Designing a nanobody against an XRE family regulator

How does a protein grip a surface crowded with charge? The target, an XRE family transcriptional regulator from Eubacteriales, offers a mostly helical site where a few nonpolar side chains lie among many acidic and basic ones. Any charge a binder buries there gives up water and needs a partner in return.

The target sequence is: MTEEEKRFHEKVAGRLFEMRDAAGMTQEKLAEKAGVQSNSIHRYEVADRKIGLYTAVKVADALNTTVERLIPEEYIHKTEKTDIEREAEDVFHQLSPEEQKMLLRQMKGLLAVPA

The starting nanobody is: QVQLQESGGGLVQAGGSLRLSCAASGSSGIMLRAGWYRQAPGKLRELVAAIGLRGDTLYADSVKGRFTISRDNAKNTVYLQMNSLKAEDTAVYYCNAMFKEGGDYYGYWGQGTQVTVSS

Computed backbone of the complex, before any changes:
């Protein structure tokens, strides 16, 4: 792991901790709400385990916040979101929970790139 | 530069107790969370106990009821009280702490302290 990647994960860990702490939520409660294993939140919060995109979405949702809030500011592109990105967010927020889960399964299918 | 120094390790008989300390020096920030990990030979480093800024704790199932983590914010020190020690608790114990300094986050690891539990 490069020094830059190590720093990235440390910053994500700190942000995750602060958002969870601000929500008054234990690591066990967050894990339960996000549907992850009981000690996974701790491993993310000490940068012992890299948090994947799908898990980051579930954790952010459990904290009633956004994945962007987990990303260090220097990695947030200041290029504006594209029109399609804004539209995707607007549509997603209008979907039912069942529809959102279905859409996420399809998106994860795209991330599982065949060898 | 923050440095973490573990102390309190050593050789102890099964059923005995040890108290580990992890003192942070050189800190200019706030310790957001800290924890203890252990690594036995040939095994991956595993979580033992963790404590957050508000005092919330998490323990590995294998140590629940036997180990207690605590922190002293005035001294920037984290403690692990280990009771009813078993041979399987033999490992190098590492302290880990996350600090917030200047609006940013930094993680540090100590060098480790050996705990050996004899039968």

Every structure and binding change here is a computational prediction, not an observation. Numbering runs sequentially along each chain rather than by an antibody scheme, and CDR1 to CDR3 are the binder's variable loops. Each mutant is made from, and compared with, the best design so far, called the reference. We begin with the starting nanobody, which cannot be placed on the target with confidence.

If Arg33Pro were built in CDR1, would it beat the reference at binding? Result: most likely yes, by prediction. A credible complex now appears, with the binder's Pro33 against target Phe17 and Val46. A compact nonpolar ring probably suits these neighbors better than a long, charged arginine, and it may also stiffen the loop. This mutant becomes the reference.

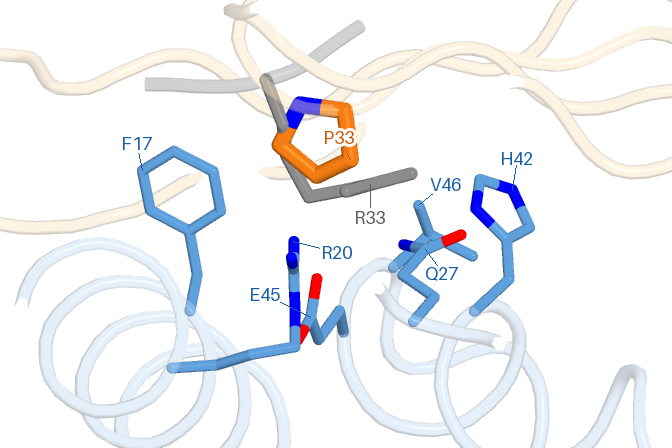
Arg33Pro near target Phe17 and Val46, with the old side chain gray, the new one orange and target residues blue. In every panel, a dashed line is a polar contact in that particular model; the text follows the consensus of the predictions, so the two can differ.

Does Lys100Glu, in CDR3, damage binding? Result: it does not; predicted binding is stable. The binder loses its salt bridge to target Glu18, and Glu100 finds no lasting partner. Meanwhile its Tyr105 shifts from target Glu18 toward Ala13, Phe17 and the Glu45 backbone, and its Trp109 leaves target Asp48. The bridge seems dispensable, or the rearrangement offsets its loss. The reference keeps Lys100.

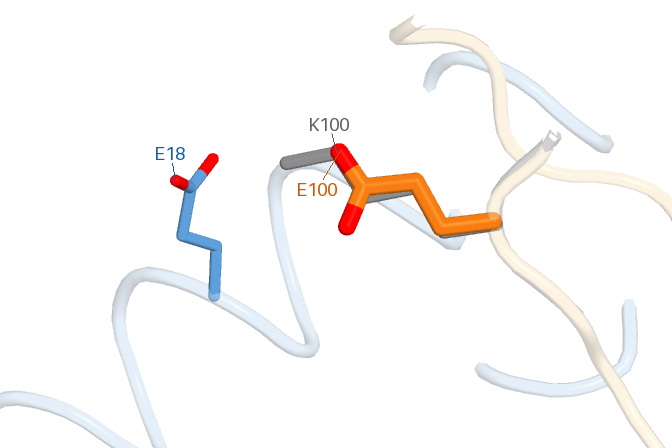
Lys100Glu beside target Glu18.

Is it true that a mutant with Leu32Gly in CDR1, plus Glu101Arg and Gly107Ser in CDR3, binds about as well as the reference? Result: false; it is predicted to bind far better. Ser107 keeps glycine's backbone hydrogen bond to target Glu10, packs against that residue and adds a hydrogen bond to the target's Val46 backbone. Gly32 gives up most of leucine's contact with target Phe17, and position 101 has no stable contact before or after. Elsewhere, the binder's Met98 gains target Ala13 and its Tyr105 gains Phe17, while its Pro33 loses Val46. Serine is a tempting explanation, but no replacement is tested alone. All three are carried forward.

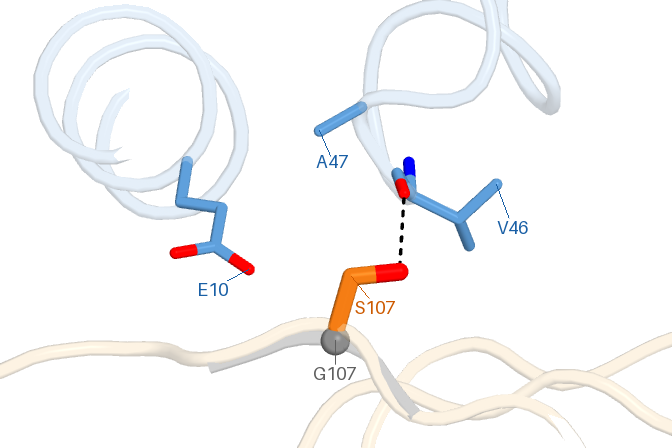
Gly107Ser with target Glu10, Val46 and Ala47.

Does the CDR1 reversion Pro33Arg retain, exceed or fall short of the reference's binding? Result: it falls far short in the prediction. Proline's packing on target Phe17 is gone, and the complex becomes uncertain again. Even in the improved design, this spot appears unsuited to a bulky charge. Pro33 stays.

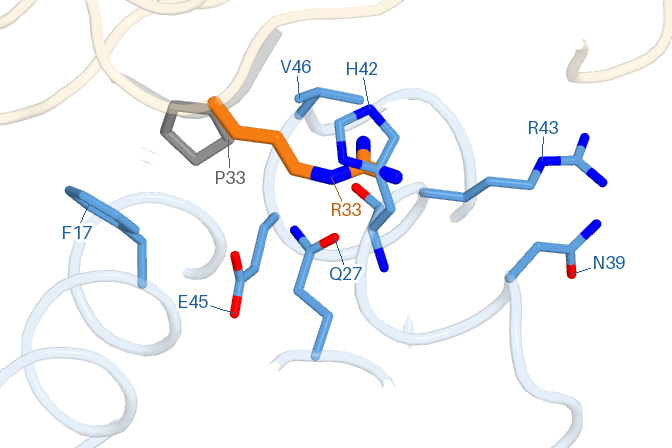
Pro33Arg, laid onto the earlier design's pose, near target Phe17, Glu45 and Val46.

Should we expect Met98Glu, in CDR3, to keep, gain or lose binding? Result: it is likely to lose a great deal. Methionine rests on target Ala13 and Val46, whereas glutamate yields no reliable binding arrangement. Those nonpolar side chains cannot repay a carboxylate for lost water, and the target's nearby Glu10 and Glu45 may repel it. The mutant is dropped.

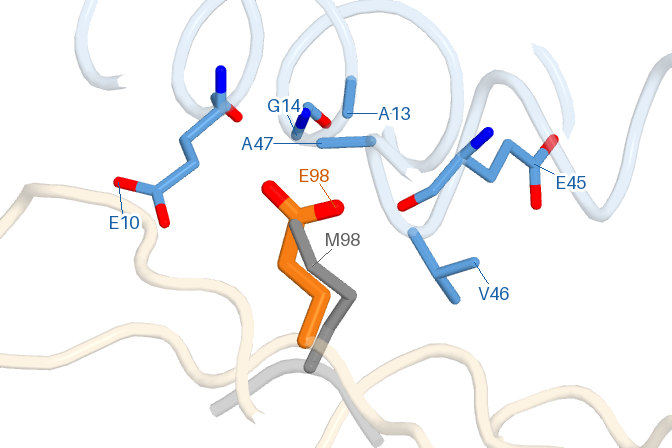
Met98Glu among target Glu10, Ala13, Glu45 and Val46.

Would Tyr105Glu, also in CDR3, outdo the reference? Result: probably not; it is predicted to fall far short. Tyrosine lies across target Gly14, Phe17 and Glu18, hydrogen bonds to Glu18 and reaches Arg7 through its backbone. With glutamate, no trustworthy complex emerges. Removing a broad ring and setting one acid beside another could both contribute. Tyr105 remains.

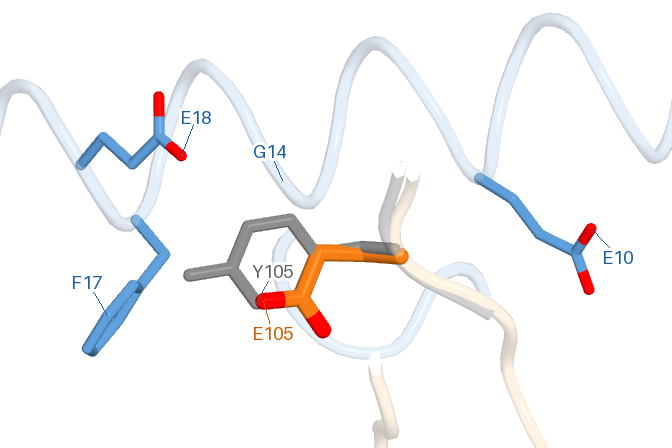
Tyr105Glu with target Gly14, Phe17 and Glu18.

Do Gly35Tyr in CDR1, Thr57Glu in CDR2 and Tyr106Trp in CDR3 together harm binding? Result: they do; predicted binding suffers badly. In the reference, Gly35 grazes target His42, Thr57 grazes Glu28 and Tyr106 packs on Arg7. The mutant has no dependable placement. A ring at 35 may not fit, and an acid at 57 may repel target Glu28, but the blame cannot be divided. None is kept.

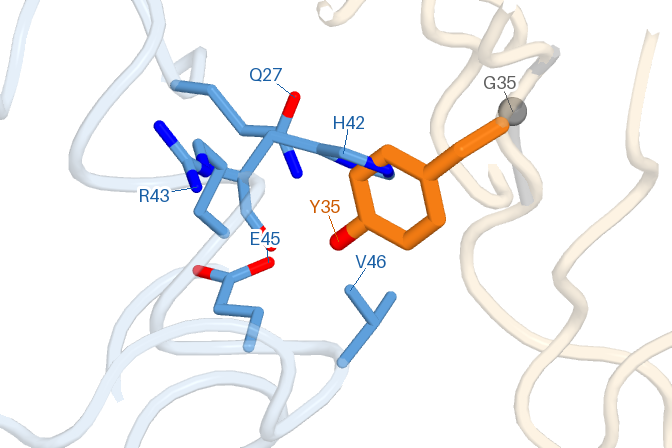
Gly35Tyr, laid onto the earlier design's pose, near target His42, Glu45 and Val46.

True or false: Arg54Val and Leu58Ala in CDR2, with Ser107Thr in CDR3, leave binding about equal? Result: false; the mutant is predicted to bind far worse. Val54 only brushes target Asp21, where arginine made a salt bridge and a hydrogen bond to the backbone. Ala58 loses leucine's packing on target Glu28, Ser38 and Asn39. Thr107 preserves serine's contacts, so suspicion falls on the CDR2 pair, despite a new hydrogen bond from binder Asp56 to the target's Gln27 backbone. The reference stands.

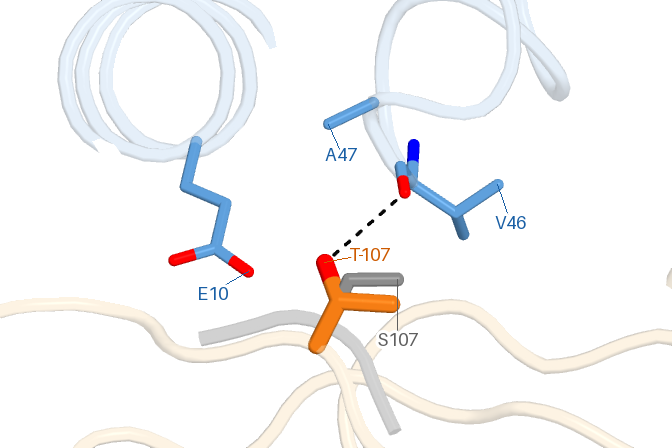
Ser107Thr with target Glu10, Val46 and Ala47.

Does Met98Leu, in CDR3, match, surpass or trail the reference? Result: it surpasses it in predicted binding. Leucine keeps target Ala13 and Val46 and adds Phe17. Its branched, less flexible side chain plausibly fits this nonpolar patch more snugly. The binder's Asp104 also gains a salt bridge to target Lys11, while its Leu58 leaves Ser38. This is the new reference.

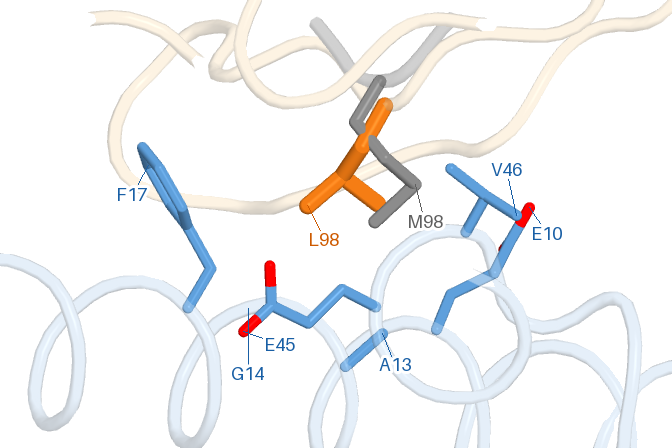
Met98Leu with target Ala13, Phe17 and Val46.

What should we expect of binding with Asp56Arg and Leu58Phe in CDR2 and Lys100Arg in CDR3? Result: a large loss is likely. The original residues pack on target Thr26, pack on Glu28 and Asn39, and pair with Glu18, respectively. With all three enlarged, the binder cannot be positioned convincingly. Crowding at CDR2 is possible, though no single cause is isolated. All three are discarded.

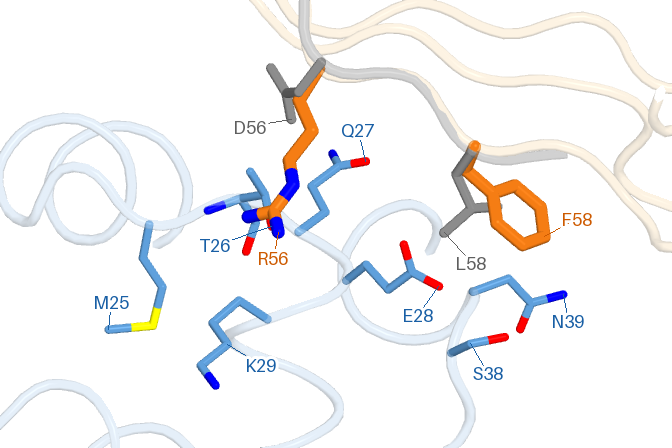
Leu58Phe and Asp56Arg, laid onto the earlier design's pose, near target Thr26, Glu28 and Asn39.

If we made Pro33Ser in CDR1 with Lys100Tyr and Asp104Asn in CDR3, would binding improve? Result: probably not; the prediction is far worse. Ser33 trades proline's packing on target Phe17 and Glu45 for hydrogen bonds to Gln27 and Glu45. Tyr100 loses the bridge to target Glu18, and neutral Asn104 forfeits bridges to Arg7 and Lys11, scarcely reaching the latter. Binder Asp56 now pairs with target Arg20, and binder Leu58 regains Ser38, evidently without making up the loss. Since position 100 has tolerated losing its bridge, 33 and 104 are likelier causes. The reference is unchanged.

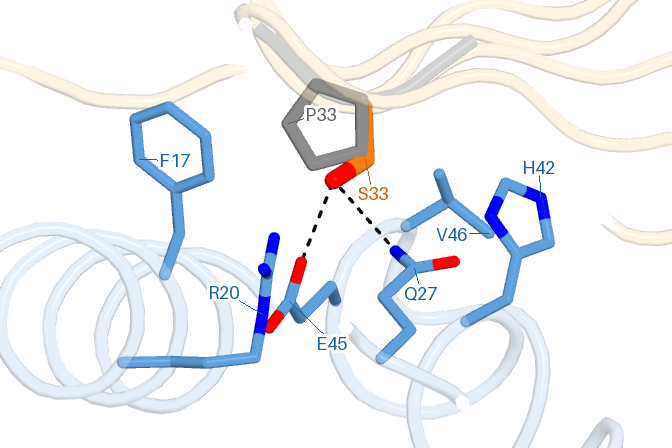
Pro33Ser near target Phe17, Gln27 and Glu45.

Does Tyr106Gln, in CDR3, weaken binding? Result: it does; predicted binding suffers. Tyrosine packs on target Arg7, while glutamine lies against Glu10 instead, and the binder's Asp104 loses both its packing and its salt bridge with target Lys11. An aromatic face is a good partner for arginine and may help hold this stretch of loop in place. Tyr106 stays.

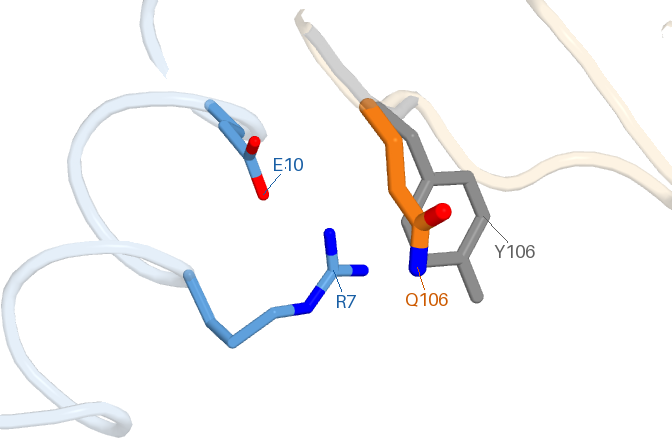
Tyr106Gln with target Arg7 and Glu10.

Would it be fair to say that Ala50Tyr, in CDR2, binds about like the reference? Result: no; it is predicted to bind far worse. Alanine's methyl group sits against target His42, and with tyrosine no credible complex forms. The surfaces probably meet too closely here to admit a ring. Ala50 is retained.

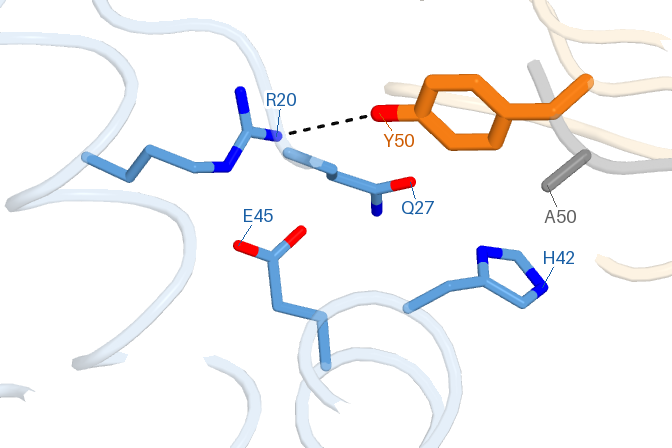
Ala50Tyr near target Gln27, His42 and Glu45.

Does Leu98Arg, in CDR3, equal, exceed or fall below the reference? Result: its predicted binding falls far below. Leucine's hold on target Ala13, Phe17 and Val46 gives way to an unresolved placement. Both signs of charge have now failed here, suggesting that the nonpolar patch matters more than the acids around it. Leu98 remains.

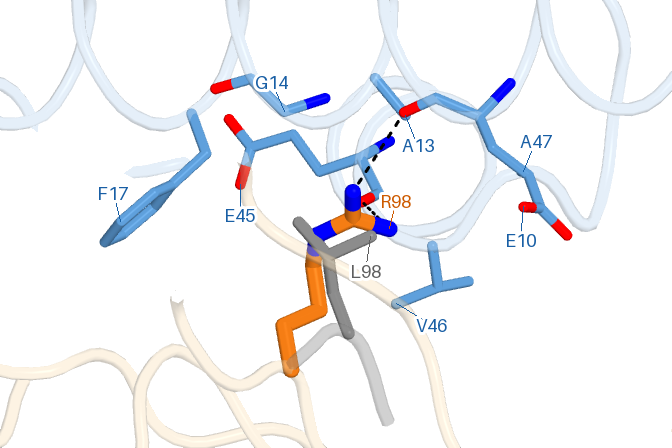
Leu98Arg among target Ala13, Phe17, Glu45 and Val46.

Will Gly32Leu in CDR1, Leu53Lys in CDR2 and Leu98Ala in CDR3 together keep, gain or lose binding? Result: they are likely to keep it. Ala98 surrenders the packing on target Ala13, Phe17 and Val46, only skimming Glu45 and Val46. However, Leu32 restores packing on target Phe17, and Lys53 keeps leucine's Phe17 contact while adding a salt bridge to Asp21. The binder's Pro33 gains target Val46, and its Tyr105 gains Ala13 and the Glu45 backbone but loses its hydrogen bond to Glu18. Binder Asp104 lets go of target Lys11. Gains and losses may cancel, with neighbors covering the patch that position 98 vacates. The reference stands.

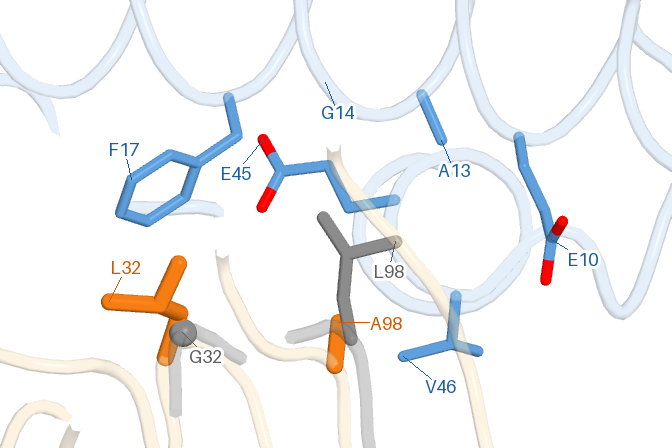
Leu98Ala and Gly32Leu near target Ala13, Phe17 and Val46.

Would Leu58Lys, in CDR2, bind better than the reference? Result: probably not; it is predicted to fall short. Lysine keeps target Asn39 and packs on and hydrogen bonds to Ser38, but it leaves Glu28 despite their opposite charges. The binder also loses its Asp104 bridge to target Lys11 and its Tyr105 packing on Phe17. Leucine may seat the whole binder better, and it stays.

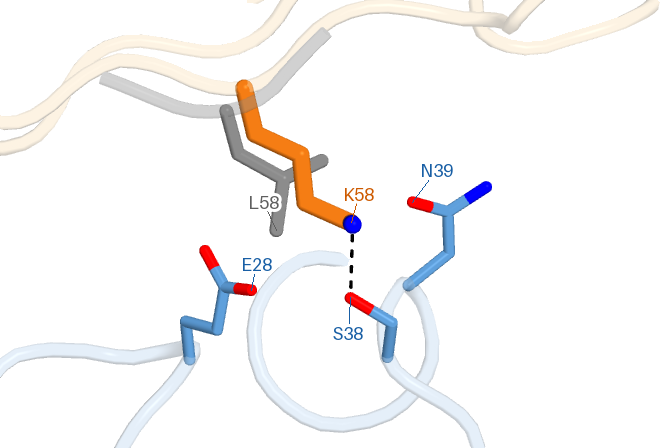
Leu58Lys with target Glu28, Ser38 and Asn39.

Is Lys100His, in CDR3, harmful to binding? Result: it is not; predicted binding holds steady. Histidine makes only glancing contact with target Glu18, so the salt bridge again disappears at no evident cost. An ion pair exposed to water often contributes little, which may be the case here. With nothing gained, Lys100 stays.

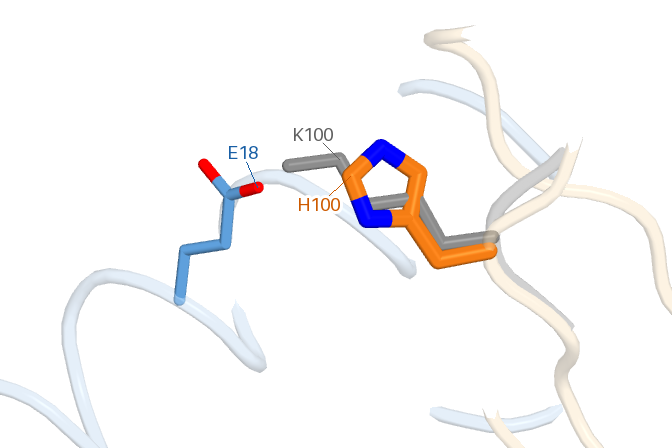
Lys100His beside target Glu18.

Can we claim that Ala50Met, in CDR2, binds about as well as the reference? Result: we cannot; it is predicted to bind far worse. Where alanine packs on target His42, methionine leaves the binder without a reliable position. Because a flexible nonpolar chain fails just as tyrosine does, size is the likely problem. The mutant is set aside.

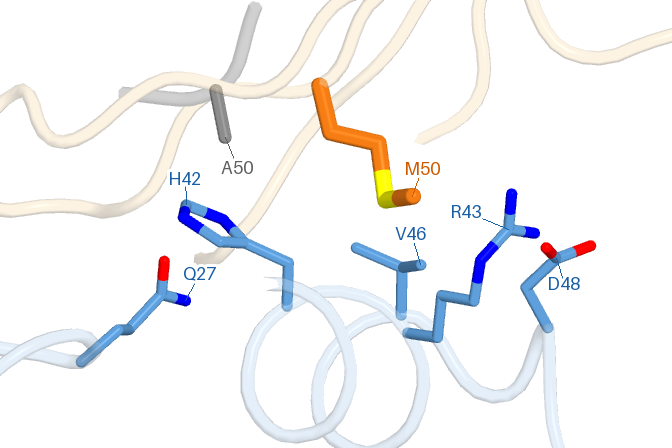
Ala50Met near target His42, Arg43 and Val46.

Does Leu58Glu, in CDR2, preserve, exceed or fall short of the reference's binding? Result: it falls short in the prediction. Glutamate leaves target Glu28, packs on Ser38 and Asn39, and hydrogen bonds to Ser38 and the Asn39 backbone. The binder's framework Arg45 loses its salt bridge to target Asp48. Either charge at 58 thus adds hydrogen bonds yet fares worse, suggesting that leucine's nonpolar packing is worth more. Leu58 is kept.

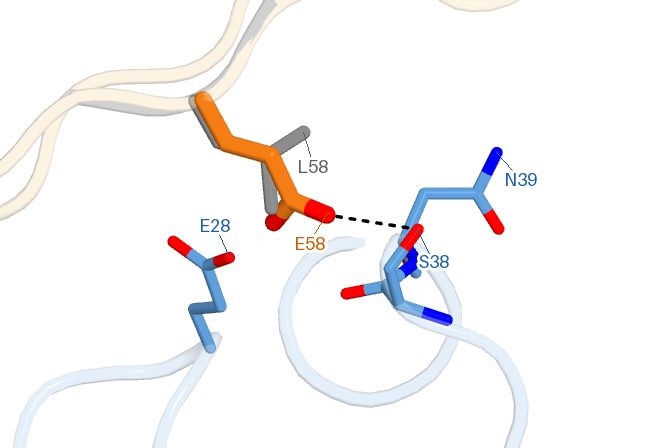
Leu58Glu with target Glu28, Ser38 and Asn39.

The best design overall carries Leu32Gly, Arg33Pro, Met98Leu, Glu101Arg and Gly107Ser. It has a confidently modelled interface and is predicted to bind far better than the start.

Its sequence is: QVQLQESGGGLVQAGGSLRLSCAASGSSGIMGPAGWYRQAPGKLRELVAAIGLRGDTLYADSVKGRFTISRDNAKNTVYLQMNSLKAEDTAVYYCNALFKRGGDYYSYWGQGTQVTVSS

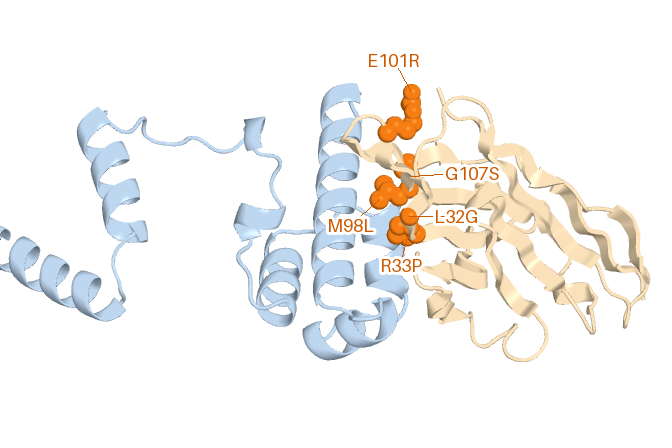
The final complex, with the target pale blue, the binder pale orange and side chains that differ from the start as orange spheres.

So what does this target want? The predictions favor nonpolar cover for its Ala13, Phe17 and Val46, shared among the binder's Pro33, Leu53, Leu98 and Tyr105. They favor a small residue at binder position 50 against target His42, leucine at 58 against Glu28 and Asn39, and tyrosine at 106 against Arg7.

Around that core, the preferred design pairs binder Arg54 with target Asp21 and binder Asp104 with Arg7 and Lys11, while its Ser107 hydrogen bonds to Glu10 and the Val46 backbone. These positions change only in combinations, so their individual worth is less certain. The binder's framework adds untested contacts, with Tyr37, Arg45 and Trp109 at target Asp48 and Leu47 at Asn39 and His42. Binder position 100 appears tolerant despite its salt bridge.

The predictions disfavor arginine at binder position 33, either charge at 58 or 98, an acid at 105 and bulk at 50. On this charged surface, they reward a close nonpolar fit more consistently than an extra polar contact.